Q: The target is a polymerase beta nucleotidyltransferase domain-containing protein from Bacteroidota: MKELRLDIKPRAHITRYVFGSAVYSDTPSDIDVAIIYDRQYVSVEDAIAYRRALVNEMRVLNSMMIDAILLSMEEEMEMAFLENAKYLAF

The starting binder is a nanobody: QVQLQESGGGLVQAGGSLRLSCAASGTSFSFNMMGWYRQAPGKEREFVATIVGRTNIFYADSVKGRFTISRDNAKNTVYLQMNSLKPEDTAVYYCAVRSNGGGTRIYWGQGTQVTVSS

Co-folded model of the target and the binder:
């Protein structure tokens, strides 16, 4: 698994995960990130801003393309995306 | 407003094949998740397959090796090629898509019936 460089810390009511080829390979061509937030505590606008900052920082620090998806906890429950994907929290 | 239209369902004998299509129409499409779910009578809706981001494809264990998901970005269409169909694959199949833009939401199709007879 590729080691990821990131200074932005986890935030209350927002969790983040890496998935896709970066979980299985030391040399992935891009990094796929899932960001899950609790709508009761974090507005959609704030969650979008968090994703933007995370993607910009990770892209610069790792010199790689970052594909990030943003889901509320309710959306993840409905789609069961992470439940059916291999992922690592970071 | 996004509208999803599934097609390609029907009745098929066990061992047969079907190809489902789901065309998305409406305004402004940049989808980062497109997938298929199914619901058999008396059961909860279950995950079948999804394409996430640019290149990530996931399948439920029950369909791995038999089903293939793909998409045509020019047509905003996602496909499910179903081979080696079994009676237990009988269900209403729904497509779902989700954009990664501001004001994100999940859009669901109306479903298409797949019936596999032995």
């Amino acid at each position: 698994m590729k080691e990821l460089r990131l200074d932005i810390k986890p935030r209350a009511h927002i969790t983040r995960y890496v998935f896709g080829s970066a979980v299985y390979s030391d040399t992935p061509s891009d990094i796929d990130v899932a960001i899950i937030y609790d709508r009761q505590y974090v507005s959609v606008e704030d969650a979008i801003a968090y994703r933007r900052a995370l993607v910009n920082e990770m892209r610069v620090l790792n010199s790689m393309m970052i594909d990030a998806i943003l889901l509320s906890m309710e959306e993840e429950m409905e789609m069961a995306f992470l439940e059916n994907a291999k992922y690592l929290a970071f | 407003q996004v509208q999803l239209q599934e097609s390609g369902g029907g009745l098929v004998q066990a061992g047969g094949s079907l190809r489902l299509s789901c065309a998305a129409s409406g305004t402004s499409f940049s989808f980062n998740m497109m997938g298929w779910y199914r619901q058999a009578p008396g059961k909860e809706r279950e995950f079948v397959a999804t394409i996430v981001g640019r290149t990530n494809i996931f399948y439920a264990d029950s369909v791995k090796g038999r089903f293939t998901i793909s998409r045509d970005n020019a047509k905003n269409t996602v496909y499910l090629q179903m081979n080696s169909l079994k009676p237990e694959d009988t269900a209403v199949y729904y497509c779902a898509v989700r954009s990664n833009g501001g004001g994100t939401r999940i859009y669901w199709g109306q479903g298409t019936q797949v019936t596999v007879s032995s």

With residues numbered sequentially along each chain, rather than by an antibody scheme, how does it sit?

A: Every structure and effect here comes from computational prediction, not measurement. The binder's Met33, Val52 and Phe58 cover a hydrophobic patch that includes the target's Phe19, Ile69 and Phe81. In CDR2, Arg54 forms a salt bridge with target Asp30. In CDR3, Arg98 pairs with target Glu75 and hydrogen-bonds to the backbone of target Leu70. The framework joins in through Tyr37, Phe47 and Trp108.

Q: Binder Asn56, in CDR2, rests on target Phe19 and hydrogen-bonds to Asp32. Binder Ile106, in CDR3, lies against the target's helical Glu75, Glu78 and Met79. What would you expect from swapping asparagine 56 to glutamine and isoleucine 106 to leucine?

A: Expect weaker binding than the starting design, which remains the baseline. The mutant has no reliable pose, so contacts cannot explain the loss, and neither swap can be singled out.

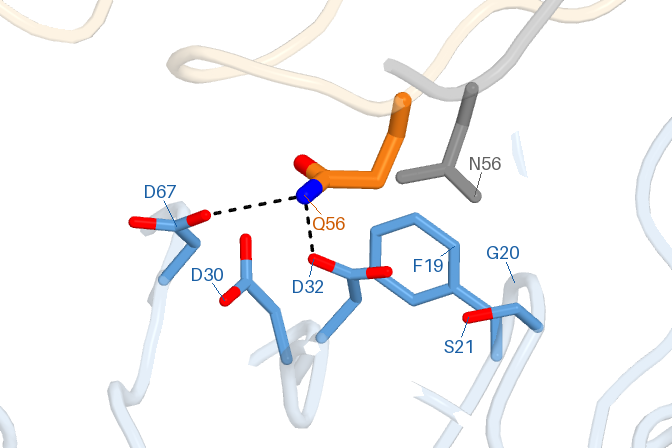
Asparagine 56 to glutamine, with the old side chain gray, the new one orange, and target residues including Phe19 and Asp32 blue. Only one of the repeated predictions is pictured each time, with dashes for its possible hydrogen bonds; only those that persist from model to model count as bonds in the text.

Q: Does asparagine 56 to isoleucine, alone at that Phe19 and Asp32 contact, outperform the baseline?

A: No, it is predicted to underperform. Its placement is uncertain, but an isoleucine side chain cannot hydrogen-bond, and its branched hydrocarbon probably makes a poor neighbor for target Asp32.

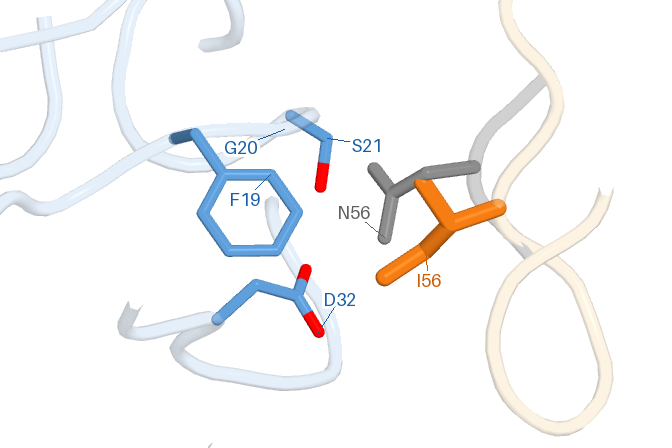
Asparagine 56 to isoleucine, near target Phe19, Ser21 and Asp32.

Q: Binder Asn32, in CDR1, touches target Ile69. If the binder carried asparagine 32 to valine and asparagine 56 to arginine, would binding get stronger?

A: No, it is expected to weaken instead. No dependable pose emerges. Arginine could complement target Asp32 in charge yet be too long for the site, though the valine may also be responsible.

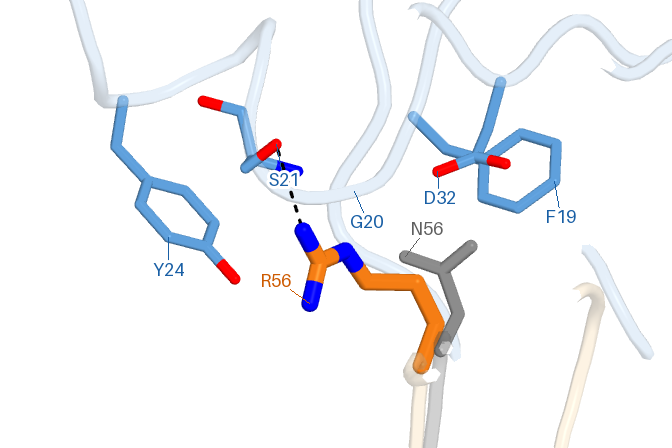
Asparagine 56 to arginine, near target Phe19, Tyr24 and Asp32.

Q: Would asparagine 56 to aspartate, with isoleucine 106 to valine at the helix contact, help or hurt?

A: Hurt, according to the prediction, and the new contacts are unclear. Aspartate might be repelled by target Asp32, and the smaller valine might cover less of the helix.

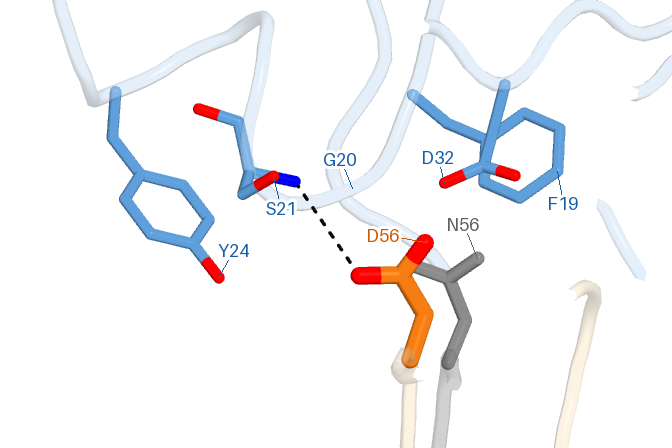
Asparagine 56 to aspartate, near target Phe19, Ser21 and Asp32.

Q: Binder Phe58, in CDR2, sits against target Phe19, Phe81 and Ala85. Does phenylalanine 58 to tyrosine enhance binding?

A: Yes, it enhances predicted binding, and this mutant becomes the baseline. Tyr58 touches the same residues, so the contacts leave the gain unexplained. Possibly the ring preserves the packing while the hydroxyl suits the patch's more polar edge.

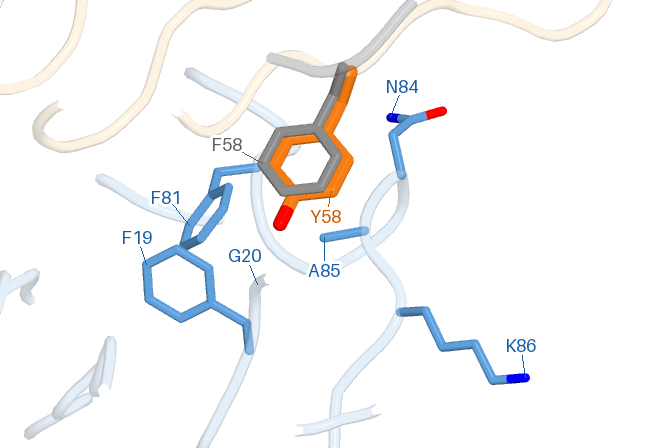
Phenylalanine 58 to tyrosine, near target Phe19, Phe81 and Ala85.

Q: Binder Met33, in CDR1, reaches target Ile69, Leu71, Met79 and Phe81. What would you expect from methionine 33 to valine together with asparagine 56 to tyrosine?

A: Expect much weaker binding. The mutant cannot be placed with confidence. Valine may be too short to span methionine's partners, and tyrosine may crowd the site by target Asp32, but their effects cannot be separated.

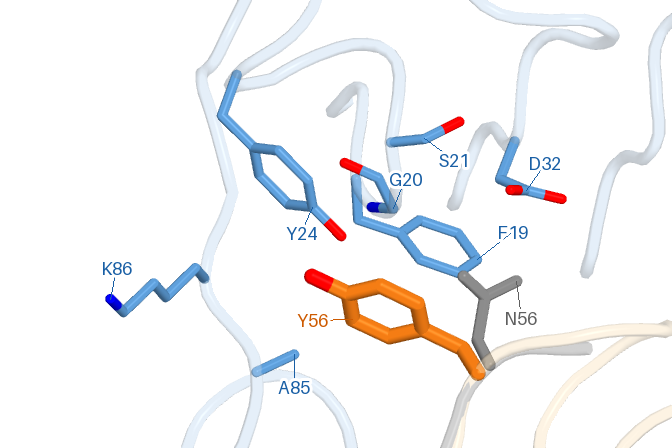
Asparagine 56 to tyrosine, near target Phe19, Tyr24 and Asp32.

Q: Binder Gly53 and Thr55, in CDR2, make no lasting contact with the target. Is it fair to say that glycine 53 to leucine plus threonine 55 to arginine outperforms the baseline?

A: It is, by a large predicted margin, and both swaps join Tyr58 in the baseline. Leu53 nestles against target Phe19, Asp32, Asp67, Ala68 and Ile69, and binder Val52 regains its contact with Ile69. Arg55 finds no consistent partner. Leucine plausibly fills space that glycine leaves empty over the target's strands, although neither swap is tested alone.

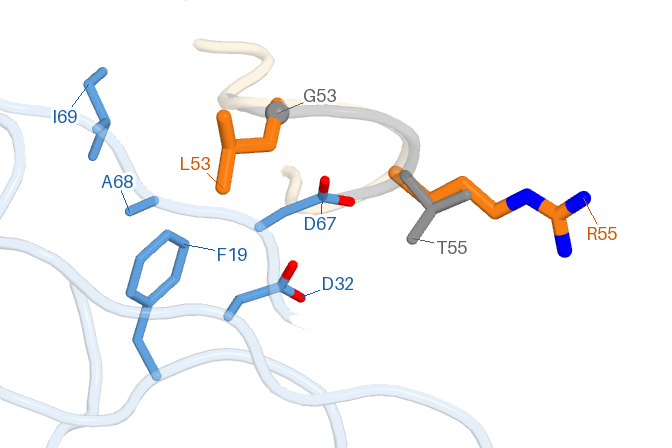
Glycine 53 to leucine and threonine 55 to arginine, with target Phe19, Asp32, Asp67, Ala68 and Ile69.

Q: In this baseline, binder Tyr58 touches target Phe81 and Ala85, and Asn56 keeps its original partners. With asparagine 56 to glutamine and tyrosine 58 to leucine, would binding get stronger?

A: No, modelled binding weakens sharply. Gln56 touches target Phe19 and Asp32 and retains the hydrogen bond, and Leu58 still meets Phe81 and Ala85. Binder Met33, however, loses target Leu71. The longer amide or the missing ring may shift how the binder sits.

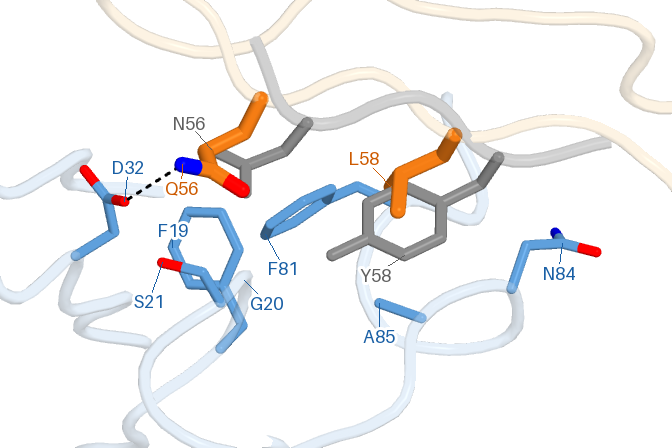
Tyrosine 58 to leucine and asparagine 56 to glutamine, with target Phe19, Asp32, Phe81 and Ala85.

Q: Would tyrosine 58 to histidine, at that same Phe81 and Ala85 contact, help or hurt?

A: It is predicted to hurt a great deal. His58 keeps both partners, but binder Met33 again parts from target Leu71. A smaller, more polar ring probably fits this hydrophobic surface less well.

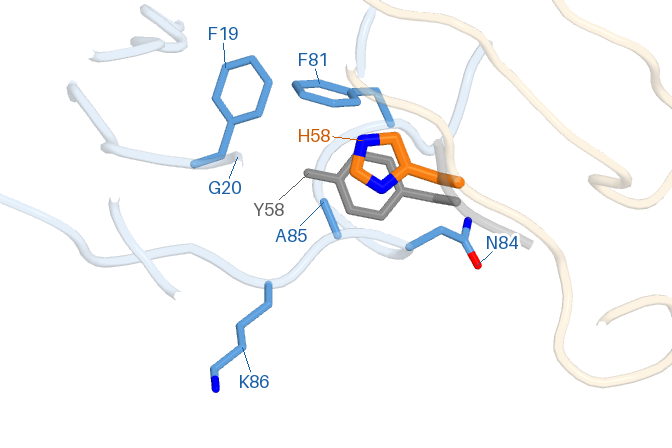
Tyrosine 58 to histidine, near target Phe19, Phe81 and Ala85.

Q: Binder Ile106 still lies on target Glu75, Glu78 and Met79. Does isoleucine 106 to tyrosine enhance binding?

A: No, it reduces computed binding. Tyr106 touches Glu75 and Met79 but not Glu78, which also loses its hydrogen bond with binder Trp108. The bulky ring may disturb the fit along the helix.

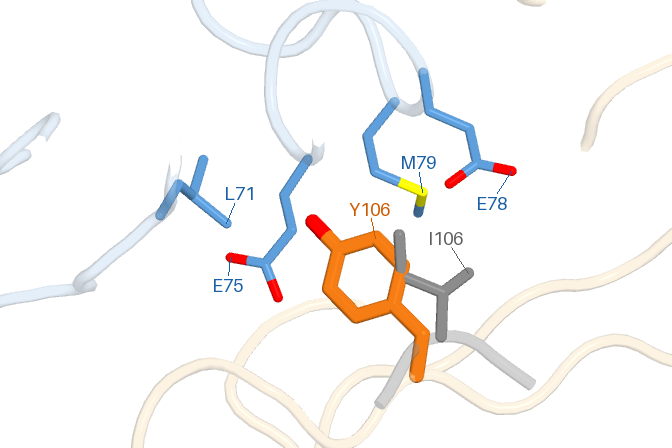
Isoleucine 106 to tyrosine, near target Glu75, Glu78 and Met79.

Q: Binder Gly101, in CDR3, just grazes target Arg51. What would you expect from glycine 101 to phenylalanine combined with tyrosine 58 to leucine?

A: Expect weaker binding. Leu58 keeps target Phe81 and Ala85, while Phe101 settles on nothing. Binder Asn100 gains hydrogen bonding to target Arg51, but binder Met33 loses Leu71. Removing the tyrosine ring may outweigh the new bonding, though the paired swaps leave that open.

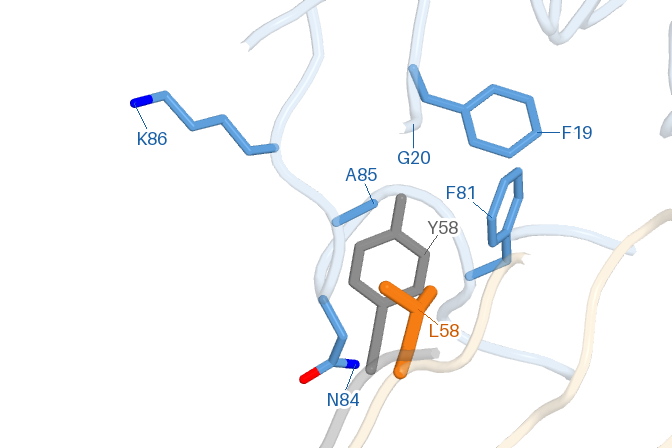
Tyrosine 58 to leucine, near target Phe19, Phe81 and Ala85.

Q: Does tyrosine 58 to arginine, replacing the ring against target Phe81 and Ala85, outperform the baseline?

A: No, it falls far short in the prediction. Arg58 retains only Ala85. Binder Met33 also loses target Leu71, and binder Arg98 loses target Met79. A flexible, charged chain seems a poor substitute for an aromatic ring here.

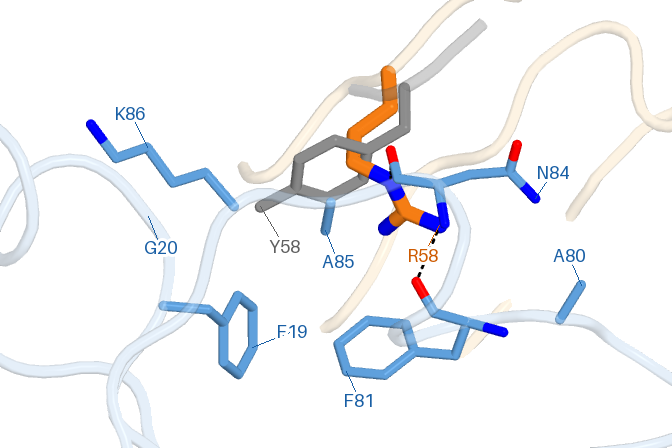
Tyrosine 58 to arginine, near target Phe81, Asn84 and Ala85.

Q: If the binder carried glycine 101 to aspartate, where it brushes target Arg51, would binding get stronger?

A: No, predicted binding stays about the same, so the baseline keeps glycine. Asp101 only skims target Ile48 and Arg51. The opposite charges probably never meet closely enough for a stable salt bridge.

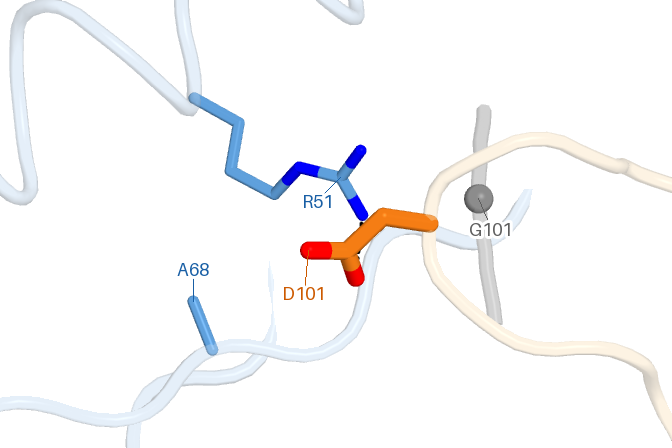
Glycine 101 to aspartate, with target Arg51 and Ala68.

Q: Would glycine 101 to tyrosine, at the same spot, help or hurt?

A: Neither, really, by the prediction, and the baseline stands. Tyr101 makes no persistent contact, which suggests that this position faces mostly solvent.

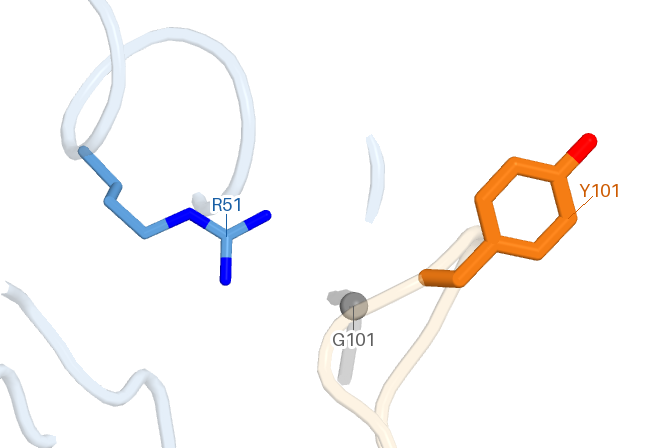
Glycine 101 to tyrosine, with target Arg51.

Q: Binder Asn100, in CDR3, has no regular partner in the baseline. Does asparagine 100 to glutamate enhance binding?

A: Yes, modelled binding improves, and the swap enters the baseline. Glu100 forms a salt bridge with target Arg51 and a hydrogen bond to the backbone of target Leu70. Its added reach and negative charge likely let it engage both.

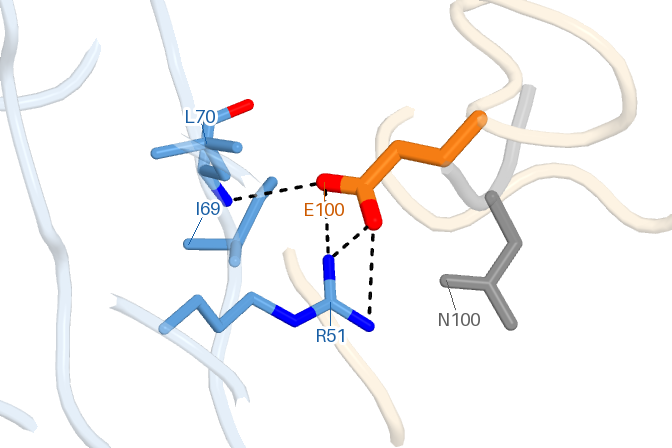
Asparagine 100 to glutamate, near target Arg51, Ile69 and Leu70.

Q: Binder Val52, in CDR2, sits among target Phe19, Ile69 and Phe81. What would you expect from valine 52 to isoleucine?

A: Expect far weaker binding. Ile52 keeps those partners, but binder Met33 loses target Ile69 and Leu71. The site is probably already full, so even one extra carbon may displace neighboring packing.

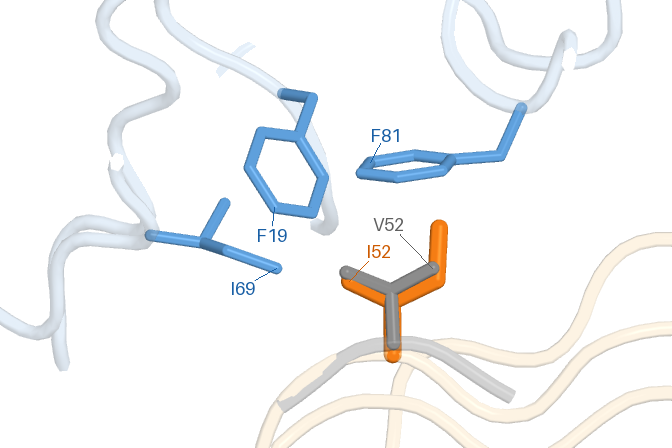
Valine 52 to isoleucine, near target Phe19, Ile69 and Phe81.

Q: Which design comes out best overall?

A: The one carrying glycine 53 to leucine, threonine 55 to arginine, phenylalanine 58 to tyrosine and asparagine 100 to glutamate. It is predicted to bind far better than the start, with a confidently modelled interface. Its sequence is: QVQLQESGGGLVQAGGSLRLSCAASGTSFSFNMMGWYRQAPGKEREFVATIVLRRNIYYADSVKGRFTISRDNAKNTVYLQMNSLKPEDTAVYYCAVRSEGGGTRIYWGQGTQVTVSS

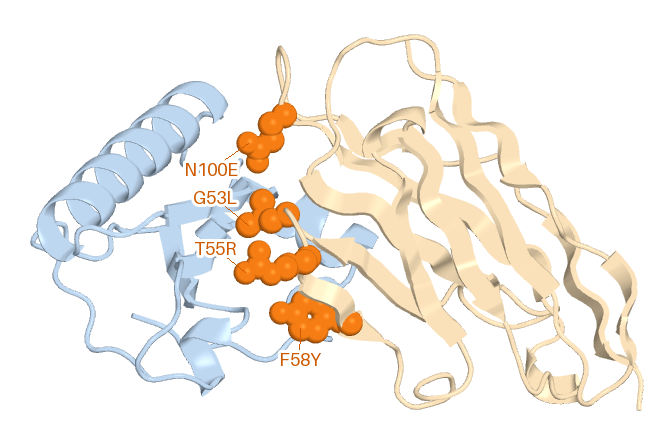
The whole final complex, with the target pale blue, the binder pale orange, and side chains that differ from the start as orange spheres.

Q: What does this target want from a binder?

A: The predictions favor a closely fitted hydrophobic center, with binder Met33, Val52, Leu53 and Tyr58 covering the surface around target Phe19, Ile69 and Phe81. Position 52 prefers valine to the slightly larger isoleucine. Position 58 prefers a large aromatic ring, with tyrosine ahead of phenylalanine. Leucine at 53 is favored, at least alongside Arg55.

Around that center, they favor polar side chains that reach the target's charges. Binder Asn56 meets target Asp32, Arg54 meets Asp30 and Asp67, Arg98 and Thr104 meet Glu75, and Glu100 meets Arg51. Binder Tyr37, Ile106 and Trp108 line the target helix that carries Glu78 and Met79.

They argue against enlarging Val52, putting histidine or arginine at 58, or putting tyrosine at 106. Every mutant that replaces Asn56 or carries Leu58 also fares worse, though most include a second swap. Aspartate or tyrosine at 101 brings no predicted gain, so a charge or ring seems useful only where it can make steady contact.